# Side-chain swaps in a nanobody against a Vibrio barstar family protein

The starting design was a 115-residue nanobody (VHH), modelled against a mostly helical face of a barstar family protein from Vibrio.

Target sequence: MRIDLIMIENENQLHELMANCFGFPDFYGKNWDAFWDCLCDPGLRNSDLPQVIEFVGSSHLKSTLPESFESLKGCFDGLSREFPNIGTRVDWN

Starting nanobody: QLQLVESGGGLVQAGGSMRLSCAASRNIRKYTMGWHRQAPGKQRELVAKILYGLTFYADSVKGRFTISRDNTKNTVYLQMNSLKVEDTAVYYCAAHRRMRGEEYWGQGTQVTVSS

Co-folded model of the target and the binder:
């Protein structure tokens, strides 16, 4: 799965993009606690996590929304660290 | 604010089985629930944890222990099979929520495995 971040200008748009890419429910709260719950619970997603997630435009997001970038990256890093048997790899390009 | 009460500990022969329960005072759906143990003179160690359908087990218990939960009863379980003397410890239930920094512990239940 390739996710382009270059058009993201605010955190609300980032959460909307994540919800669309990963199939989060309509009641998605658009915060990082809700993102973590949706990331970890396949019952809250309409799709399985892909084996590879490639974020493109990561430098843009890091410079425009540095705290949002750290939160997003921190969730995926935390998932792999807490549950290393999950077969999802995330590339930040 | 989240209270955790362990039960089901006691004395069991090596090779035997035992199930621990941890009753929570509130909904635990969004918490990483875990079992830790501390043997005399040793540091507390993670045994198993569960978050939704995601599980993790320490190498020393893989294939012998199973963590599960019933969200309708706000209860988490540890099924312990093929028990060994080295499994003797106080077992603690823990709940933590990564994004909130919340951490809660039970008072522990003694498990003693005799040869």
């Amino acid at each position: 799965m390739r996710i382009d971040l270059i058009m993201i200008e605010n955190e609300n748009q980032l959460h909307e993009l994540m919800a669309n890419c990963f199939g989060f429910p309509d009641f998605y709260g658009k915060n990082w606690d809700a993102f973590w719950d949706c990331l970890c619970d396949p019952g809250l997603r309409n799709s399985d996590l892909p084996q590879v997630i490639e974020f493109v435009g990561s430098s843009h997001l890091k410079s425009t929304l540095p705290e949002s970038f750290e939160s997003l990256k921190g969730c995926f890093d935390g998932l792999s660290r807490e549950f290393p048997n999950i077969g999802t790899r995330v590339d930040w390009n | 604010q989240l209270q955790l009460v362990e039960s089901g500990g006691g004395l069991v022969q090596a090779g035997g089985s035992m199930r621990l329960s941890c009753a929570a005072s509130r909904n635990i759906r969004k918490y990483t629930m875990g079992w830790h143990r501390q043997a005399p003179g040793k540091q507390r160690e993670l045994v198993a944890k569960i978050l939704y359908g995601l599980t993790f087990y320490a190498d020393s218990v893989k294939g012998r222990f199973t963590i599960s939960r019933d969200n309708t009863k706000n209860t988490v379980y540890l099924q312990m099979n093929s028990l060994k003397v080295e499994d003797t410890a106080v077992y603690y239930c823990a709940a933590h929520r990564r994004m909130r920094g919340e951490e809660y512990w039970g008072q522990g239940t003694q498990v003693t495995v005799s040869s």

All structures here were computed, and every outcome reflects a prediction about the interface, not a binding measurement. Residues are numbered sequentially along each chain, without an antibody numbering scheme.

In the nanobody's CDR2, Leu51, Tyr52, Leu54 and Phe56 covered a largely nonpolar target patch that included Trp36, Cys40, Phe83, Pro84 and Ile86, while Lys49 paired with target Glu82. Arg29 and Lys30 of CDR1 formed salt bridges with target Asp41 and Asp37, respectively. In CDR3, Arg97 and Arg100 paired with target Asp33, and Arg98 and Met99 lay against target Trp36. Each variant was made from, and compared with, the best design so far, called the incumbent.

## 1. Arg29Pro

The CDR1 swap Arg29Pro left predicted affinity about the same, and the starting design remained the incumbent. Proline gave up the salt bridge to target Asp41 and found no lasting contact. Elsewhere, the backbone of binder Thr55 gained a hydrogen bond to target Asn85, so the bridge may have been either dispensable or compensated.

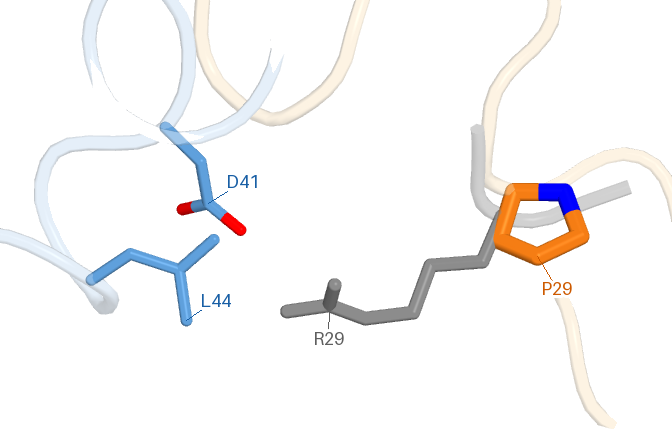
Arg29Pro is shown with the old side chain in gray, the new one in orange, and target Asp41 and Leu44 in blue. Dashes in these pictures mark polar contacts in a single prediction; the discussion ignores those that don't recur across predictions.

## 2. Arg98Ser

Computed binding held roughly level with Arg98Ser in CDR3, which was not kept. Arginine had rested on target Trp36 and hydrogen-bonded to the Gly74 backbone, whereas serine only grazed Trp36 and Glu82. Removing a positive charge from beside target Arg81 may have offset those losses.

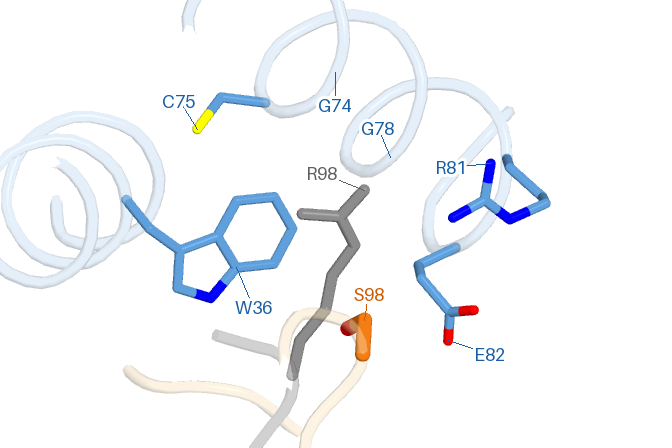
Arg98Ser is shown with target Trp36, Gly74, Arg81 and Glu82.

## 3. Leu51Val

Leu51Val in CDR2 brought a predicted loss and was set aside. Leucine had spanned target Trp36, Cys40 and Phe83. Valine is shorter and may fill that nonpolar space less well, but the variant could not be placed reliably, so its contacts were unknown.

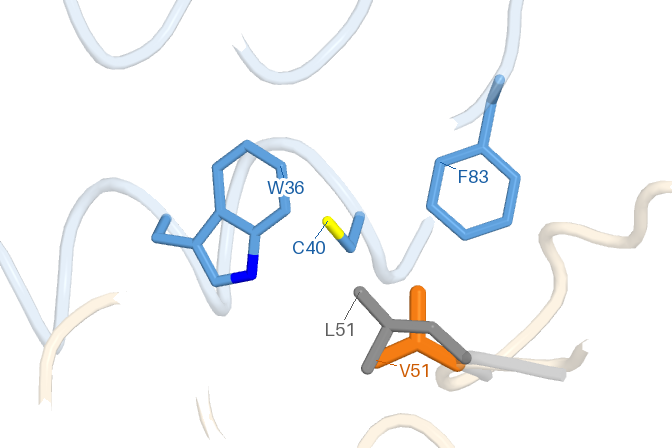
Leu51Val is shown among target Trp36, Cys40 and Phe83.

## 4. Tyr52Phe

With Tyr52Phe in CDR2, predicted affinity was essentially unchanged, and the incumbent stayed. Removing the hydroxyl ended the hydrogen bond to target Asp37, and packing on that residue lapsed too. The ring still lay against target Cys40 and Asp41, suggesting that the hydroxyl added little.

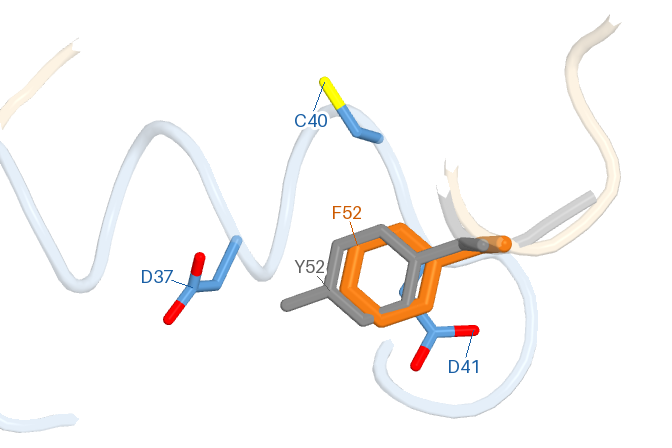
Tyr52Phe is shown beside target Asp37, Cys40 and Asp41.

## 5. Lys49Asn

Lys49Asn in CDR2 produced a predicted gain, and this variant became the incumbent. Asparagine lost the salt bridge to target Glu82 but kept the hydrogen bond to its backbone and the contact with Phe83. Meanwhile, binder Thr32 gained a hydrogen bond to Glu82 and settled against both target residues. The compact amide plausibly left room for Thr32, an arrangement apparently worth more than the charge pair.

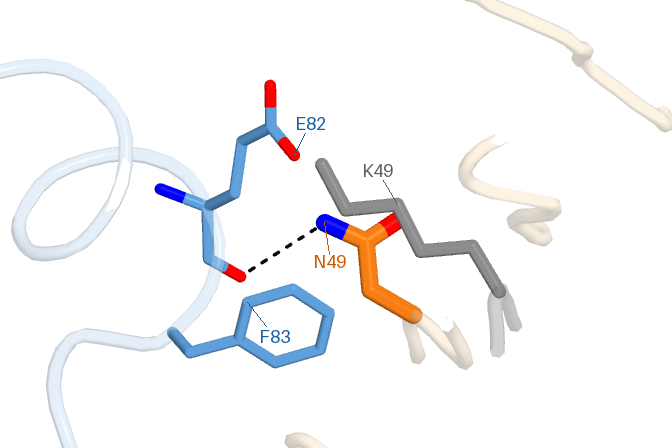
Lys49Asn is shown next to target Glu82 and Phe83.

## 6. Leu51Val with Asn49

Computed binding went down sharply when Leu51Val was made in the new incumbent, so leucine stayed. Valine touched target Cys40 and Phe83 but no longer reached Trp36, and binder Thr32 lost its packing against target Glu82. Leucine's extra carbon seemed necessary to span the two aromatic residues, which would also fit the earlier result for this swap.

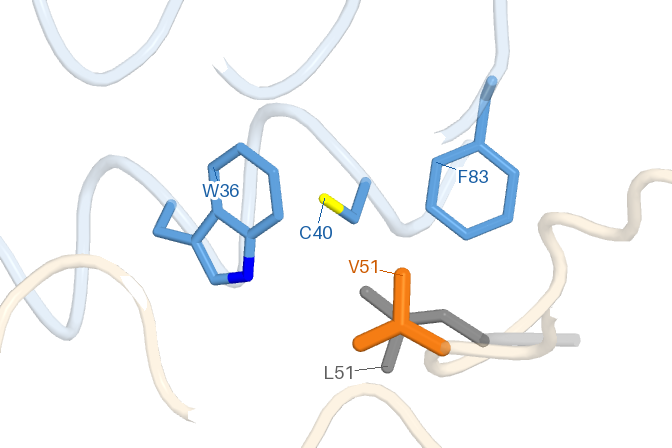
Leu51Val is shown with target Trp36, Cys40 and Phe83.

## 7. Tyr52Val

Tyr52Val gave a much lower predicted affinity and was dropped. Valine retained contact with target Asp41 alone, losing Asp37 and Cys40. Since phenylalanine had been tolerated, the likely cause was the missing ring, whose broad face can cover several residues at once.

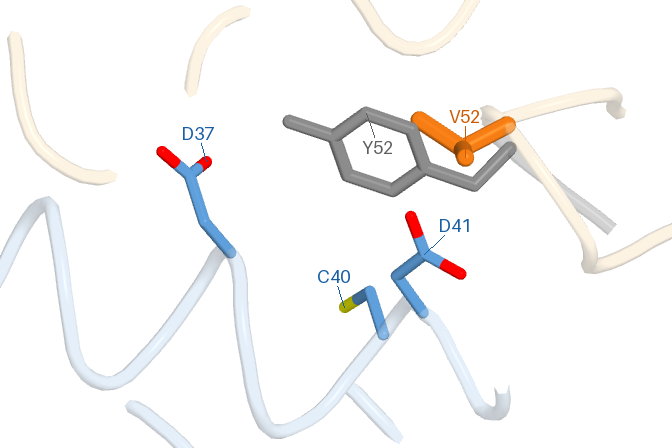
Tyr52Val is shown against target Asp37, Cys40 and Asp41.

## 8. Met99Val

Predicted affinity was higher with Met99Val in CDR3, and the swap joined Asn49 in the incumbent. Methionine had touched target Trp32, Asp33, Trp36 and Cys75, while valine touched only Asp33 and Trp36. Binder Arg97 gained a salt bridge to target Asp37, although binder His96 lost a hydrogen bond to target Glu82. The smaller, β-branched residue may have favored a loop shape that positioned Arg97 better, as its own contacts did not explain the gain.

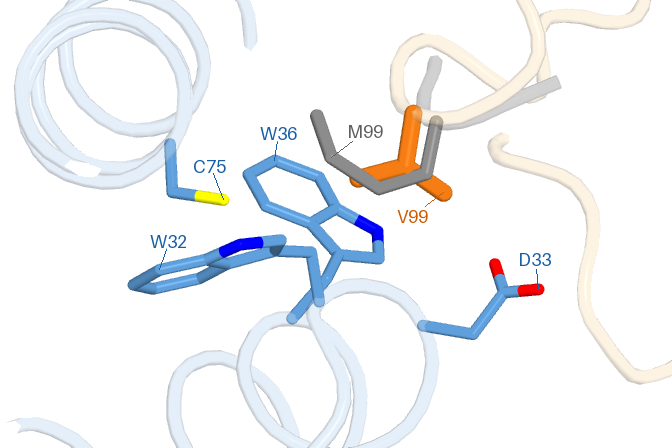
Met99Val is shown among target Trp32, Asp33, Trp36 and Cys75.

## 9. Arg100Asp

Arg100Asp in CDR3 caused a large predicted loss and was rejected. The salt bridge to target Asp33 disappeared, and aspartate had no stable partner. Binder Arg97 also lost its bridge to target Asp37, and binder Val99 came off target Trp36. A negative charge near this acidic helix probably added repulsion and disturbed the loop.

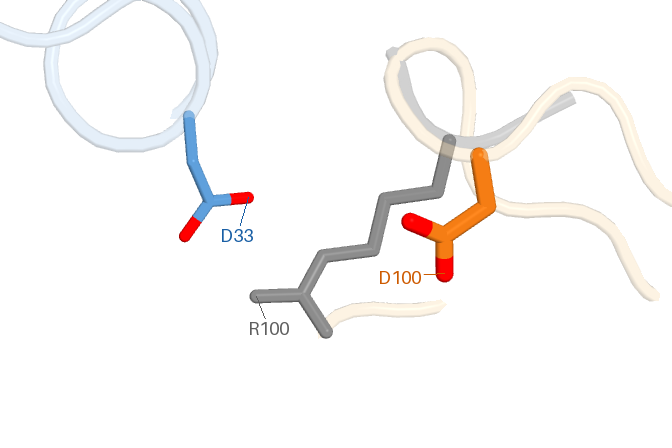
Arg100Asp is shown with target Asp33.

## 10. Asn49Ser

After Asn49Ser, computed binding fell steeply, and asparagine was retained. Serine only brushed target Glu82 and Phe83, without the backbone hydrogen bond. Binder Thr32 stopped packing against both, and binder Phe56 lost target Asn85. Lysine and asparagine could each reach the target backbone, whereas serine was probably too short.

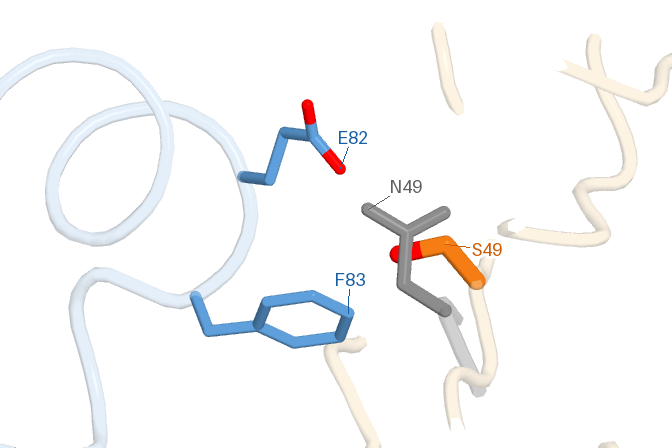
Asn49Ser is shown beside target Glu82 and Phe83.

## 11. Phe56Ile

The CDR2 variant Phe56Ile had a far lower predicted affinity than the incumbent and was discarded. Isoleucine kept target Phe83 and Pro84 but missed Asn85. Binder Asn49 also lost its hydrogen bond to the target Glu82 backbone, and binder Thr32 lost its packing. Hydrophobicity alone seemed insufficient, perhaps because the flat ring helped align this whole group of contacts.

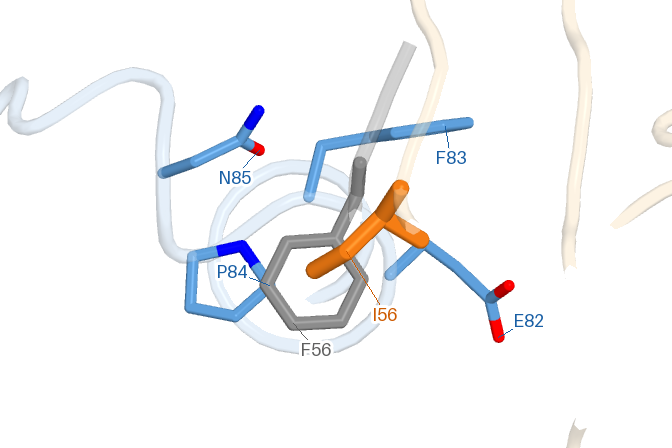
Phe56Ile is shown along target Glu82, Phe83, Pro84 and Asn85.

## 12. Thr32Trp

Thr32Trp in the binder's CDR1 led to a large predicted loss and was not adopted. Threonine had hydrogen-bonded to target Glu82 and fitted closely against it and Phe83. No dependable binding arrangement emerged for the variant, so crowding by the bulky indole was plausible but unconfirmed.

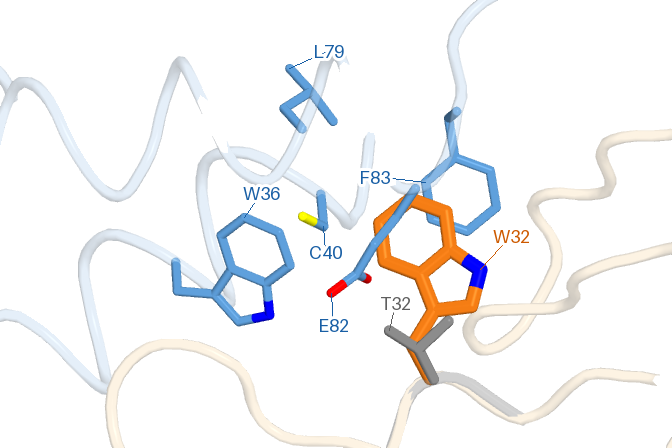
Thr32Trp is shown laid onto the earlier design's pose, with target Trp36, Cys40, Leu79, Glu82 and Phe83.

## 13. Ile50Val

Ile50Val in CDR2 made no appreciable difference to computed binding, and the incumbent stood. Both side chains had only glancing contact with target Phe83, so trimming one carbon presumably removed little from the interface.

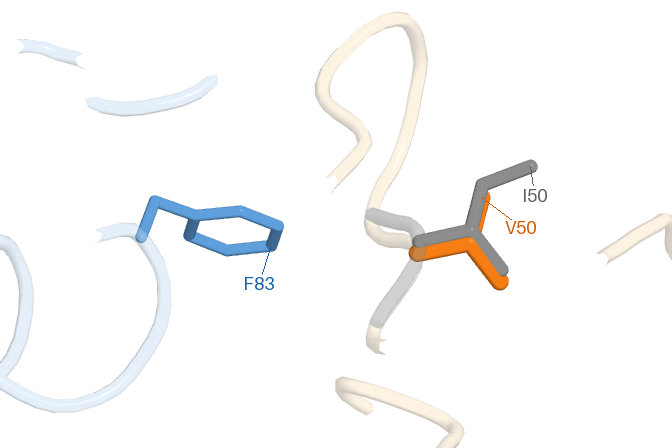
Ile50Val is shown near target Phe83.

## 14. Leu54Trp

Predicted affinity was much lower with Leu54Trp in CDR2, which was not carried forward. Tryptophan kept target Cys40, Phe83 and Ile86, lost Pro42, and extended to target Leu49 and Leu79. Binder Tyr52 meanwhile lost its packing against target Asp37. Despite its longer reach, the large ring may have shifted CDR2 out of its closest fit.

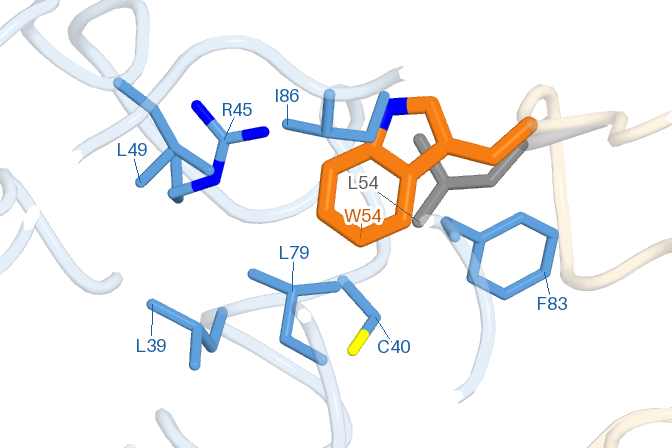
Leu54Trp is shown among target Cys40, Leu49, Leu79, Phe83 and Ile86.

## 15. Phe56Asp

Phe56Asp sent computed binding far down, and phenylalanine stayed. Aspartate touched only target Phe83, abandoning Pro84 and Asn85, while binder Thr32 lost both its packing and its hydrogen bond to target Glu82. As with isoleucine, removing the ring appeared to unsettle neighboring contacts. A carboxylate is also costly to shield from water against a nonpolar surface.

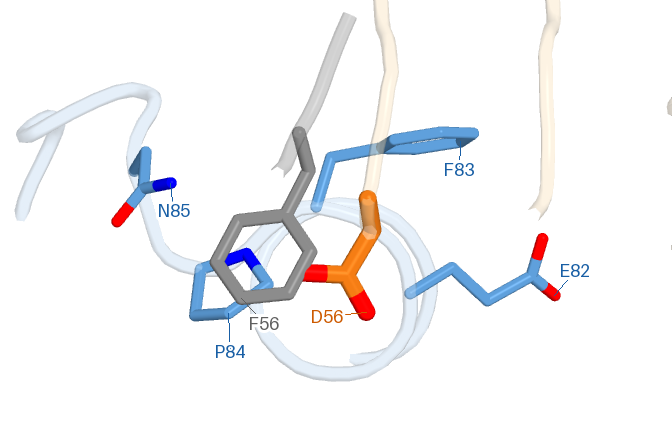
Phe56Asp is shown with target Glu82, Phe83, Pro84 and Asn85.

## 16. Tyr52Phe with Asn49 and Val99

Repeated in the current incumbent, Tyr52Phe left predicted affinity about level and was not kept. Phenylalanine lay against target Asp37, Cys40 and Asp41, lacking only tyrosine's hydrogen bond to Asp37. This again pointed to the ring as the useful part of the residue.

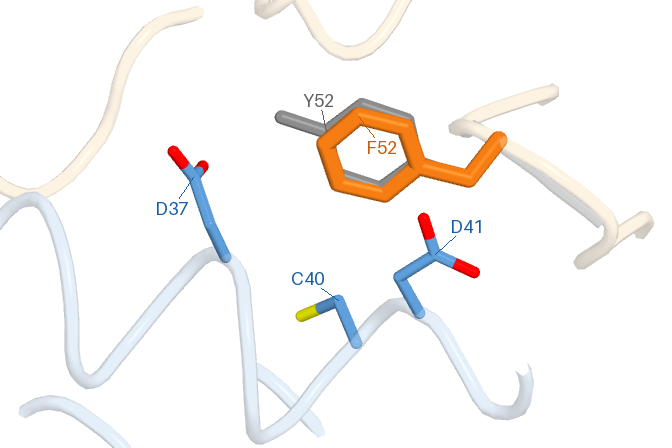
Tyr52Phe is shown against target Asp37, Cys40 and Asp41.

## 17. Leu54Val

Leu54Val resulted in a large predicted loss, leaving the incumbent in place. Leucine had nestled among target Cys40, Pro42, Phe83 and Ile86, but the variant's placement was too uncertain to assign contacts. Together with the tryptophan result, this suggested a site closely matched to leucine's size and shape.

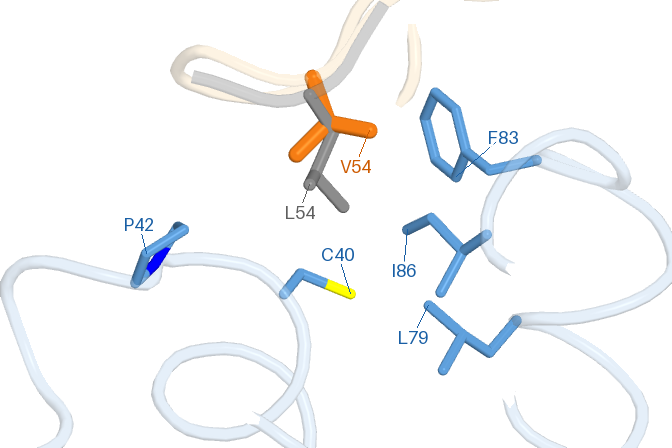
Leu54Val is shown with target Cys40, Pro42, Leu79, Phe83 and Ile86.

## 18. Arg100Thr

Computed binding went down with Arg100Thr, and arginine was retained. Threonine made no persistent contact in place of the bridge to target Asp33. Binder Lys30 picked up a bridge to that residue, but binder Arg97 lost its link to target Asp37. The milder loss than with aspartate was consistent with removing a favorable charge without introducing a repulsive one.

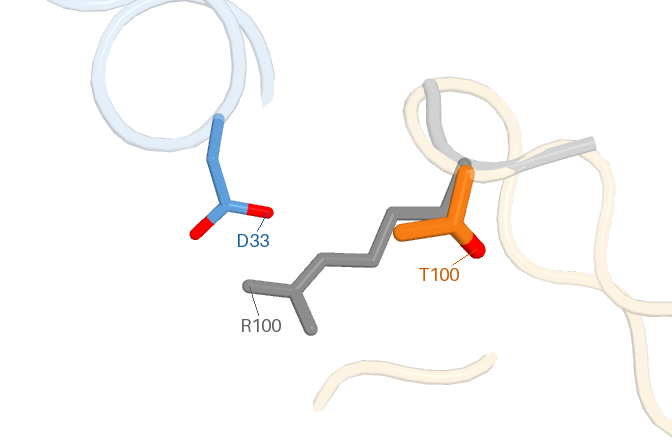
Arg100Thr is shown near target Asp33.

## 19. Lys30Pro

With Lys30Pro in CDR1, predicted affinity was far lower, and the swap was rejected. The salt bridge to target Asp37 was lost, and proline did not engage the target consistently. Proline also restricts the backbone, so this variant could not separate the effect of charge from that of loop shape.

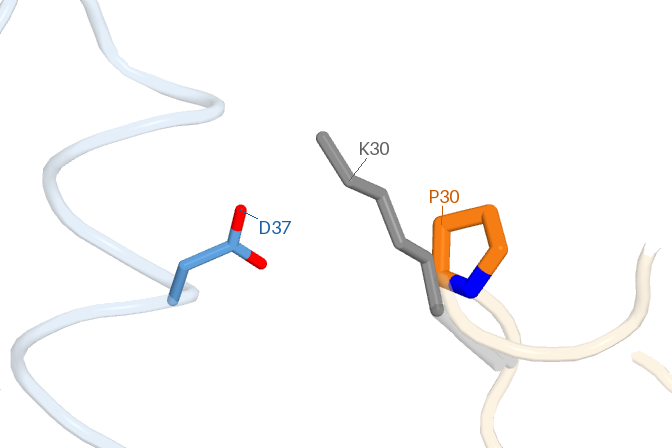
Lys30Pro is shown with target Asp37.

## The final design and what the target favors

The best design carried Lys49Asn and Met99Val. Its predicted affinity was far higher than that of the start, and its interface was modelled with confidence.

Final nanobody: QLQLVESGGGLVQAGGSMRLSCAASRNIRKYTMGWHRQAPGKQRELVANILYGLTFYADSVKGRFTISRDNTKNTVYLQMNSLKVEDTAVYYCAAHRRVRGEEYWGQGTQVTVSS

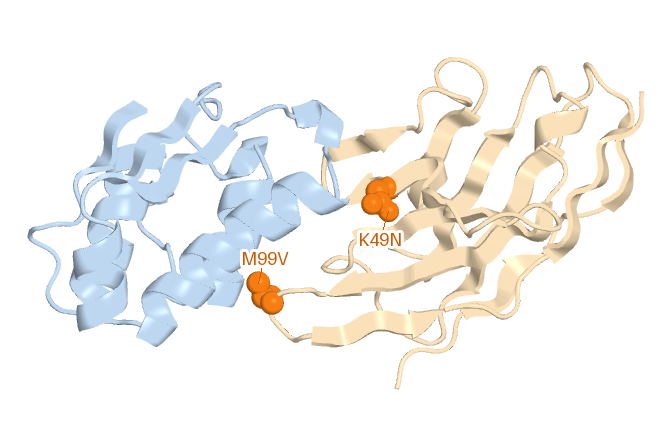
The final complex is shown with the target in pale blue, the binder in pale orange, and the side chains from Lys49Asn and Met99Val as orange spheres.

The predictions favor a closely fitted CDR2 over the target's nonpolar patch. Binder Leu51 spans target Trp36, Cys40 and Phe83, and binder Leu54 fits among target Cys40, Pro42, Phe83 and Ile86. Aromatic rings are preferred at binder position 52, where tyrosine and phenylalanine serve alike, and at 56, where phenylalanine covers target Phe83 to Asn85. Beside target Glu82, they favor the binder's compact polar pair of Thr32 and Asn49, with the latter long enough to hydrogen-bond to the target backbone.

Along the acidic helix bearing target Asp33 and Asp37, the predictions favor binder Lys30 and Arg100, with valine preferred to methionine at 99. Binder Arg97 bridges both aspartates, although it was never swapped. Binder positions 29, 50 and 98 each tolerated the one alternative tried. The changes predicted to weaken binding, and so to avoid, are shortening either leucine, placing tryptophan at 32 or 54, removing the ring at 52 or 56, shrinking 49 to serine, putting proline at 30, and removing or, especially, reversing the charge at 100.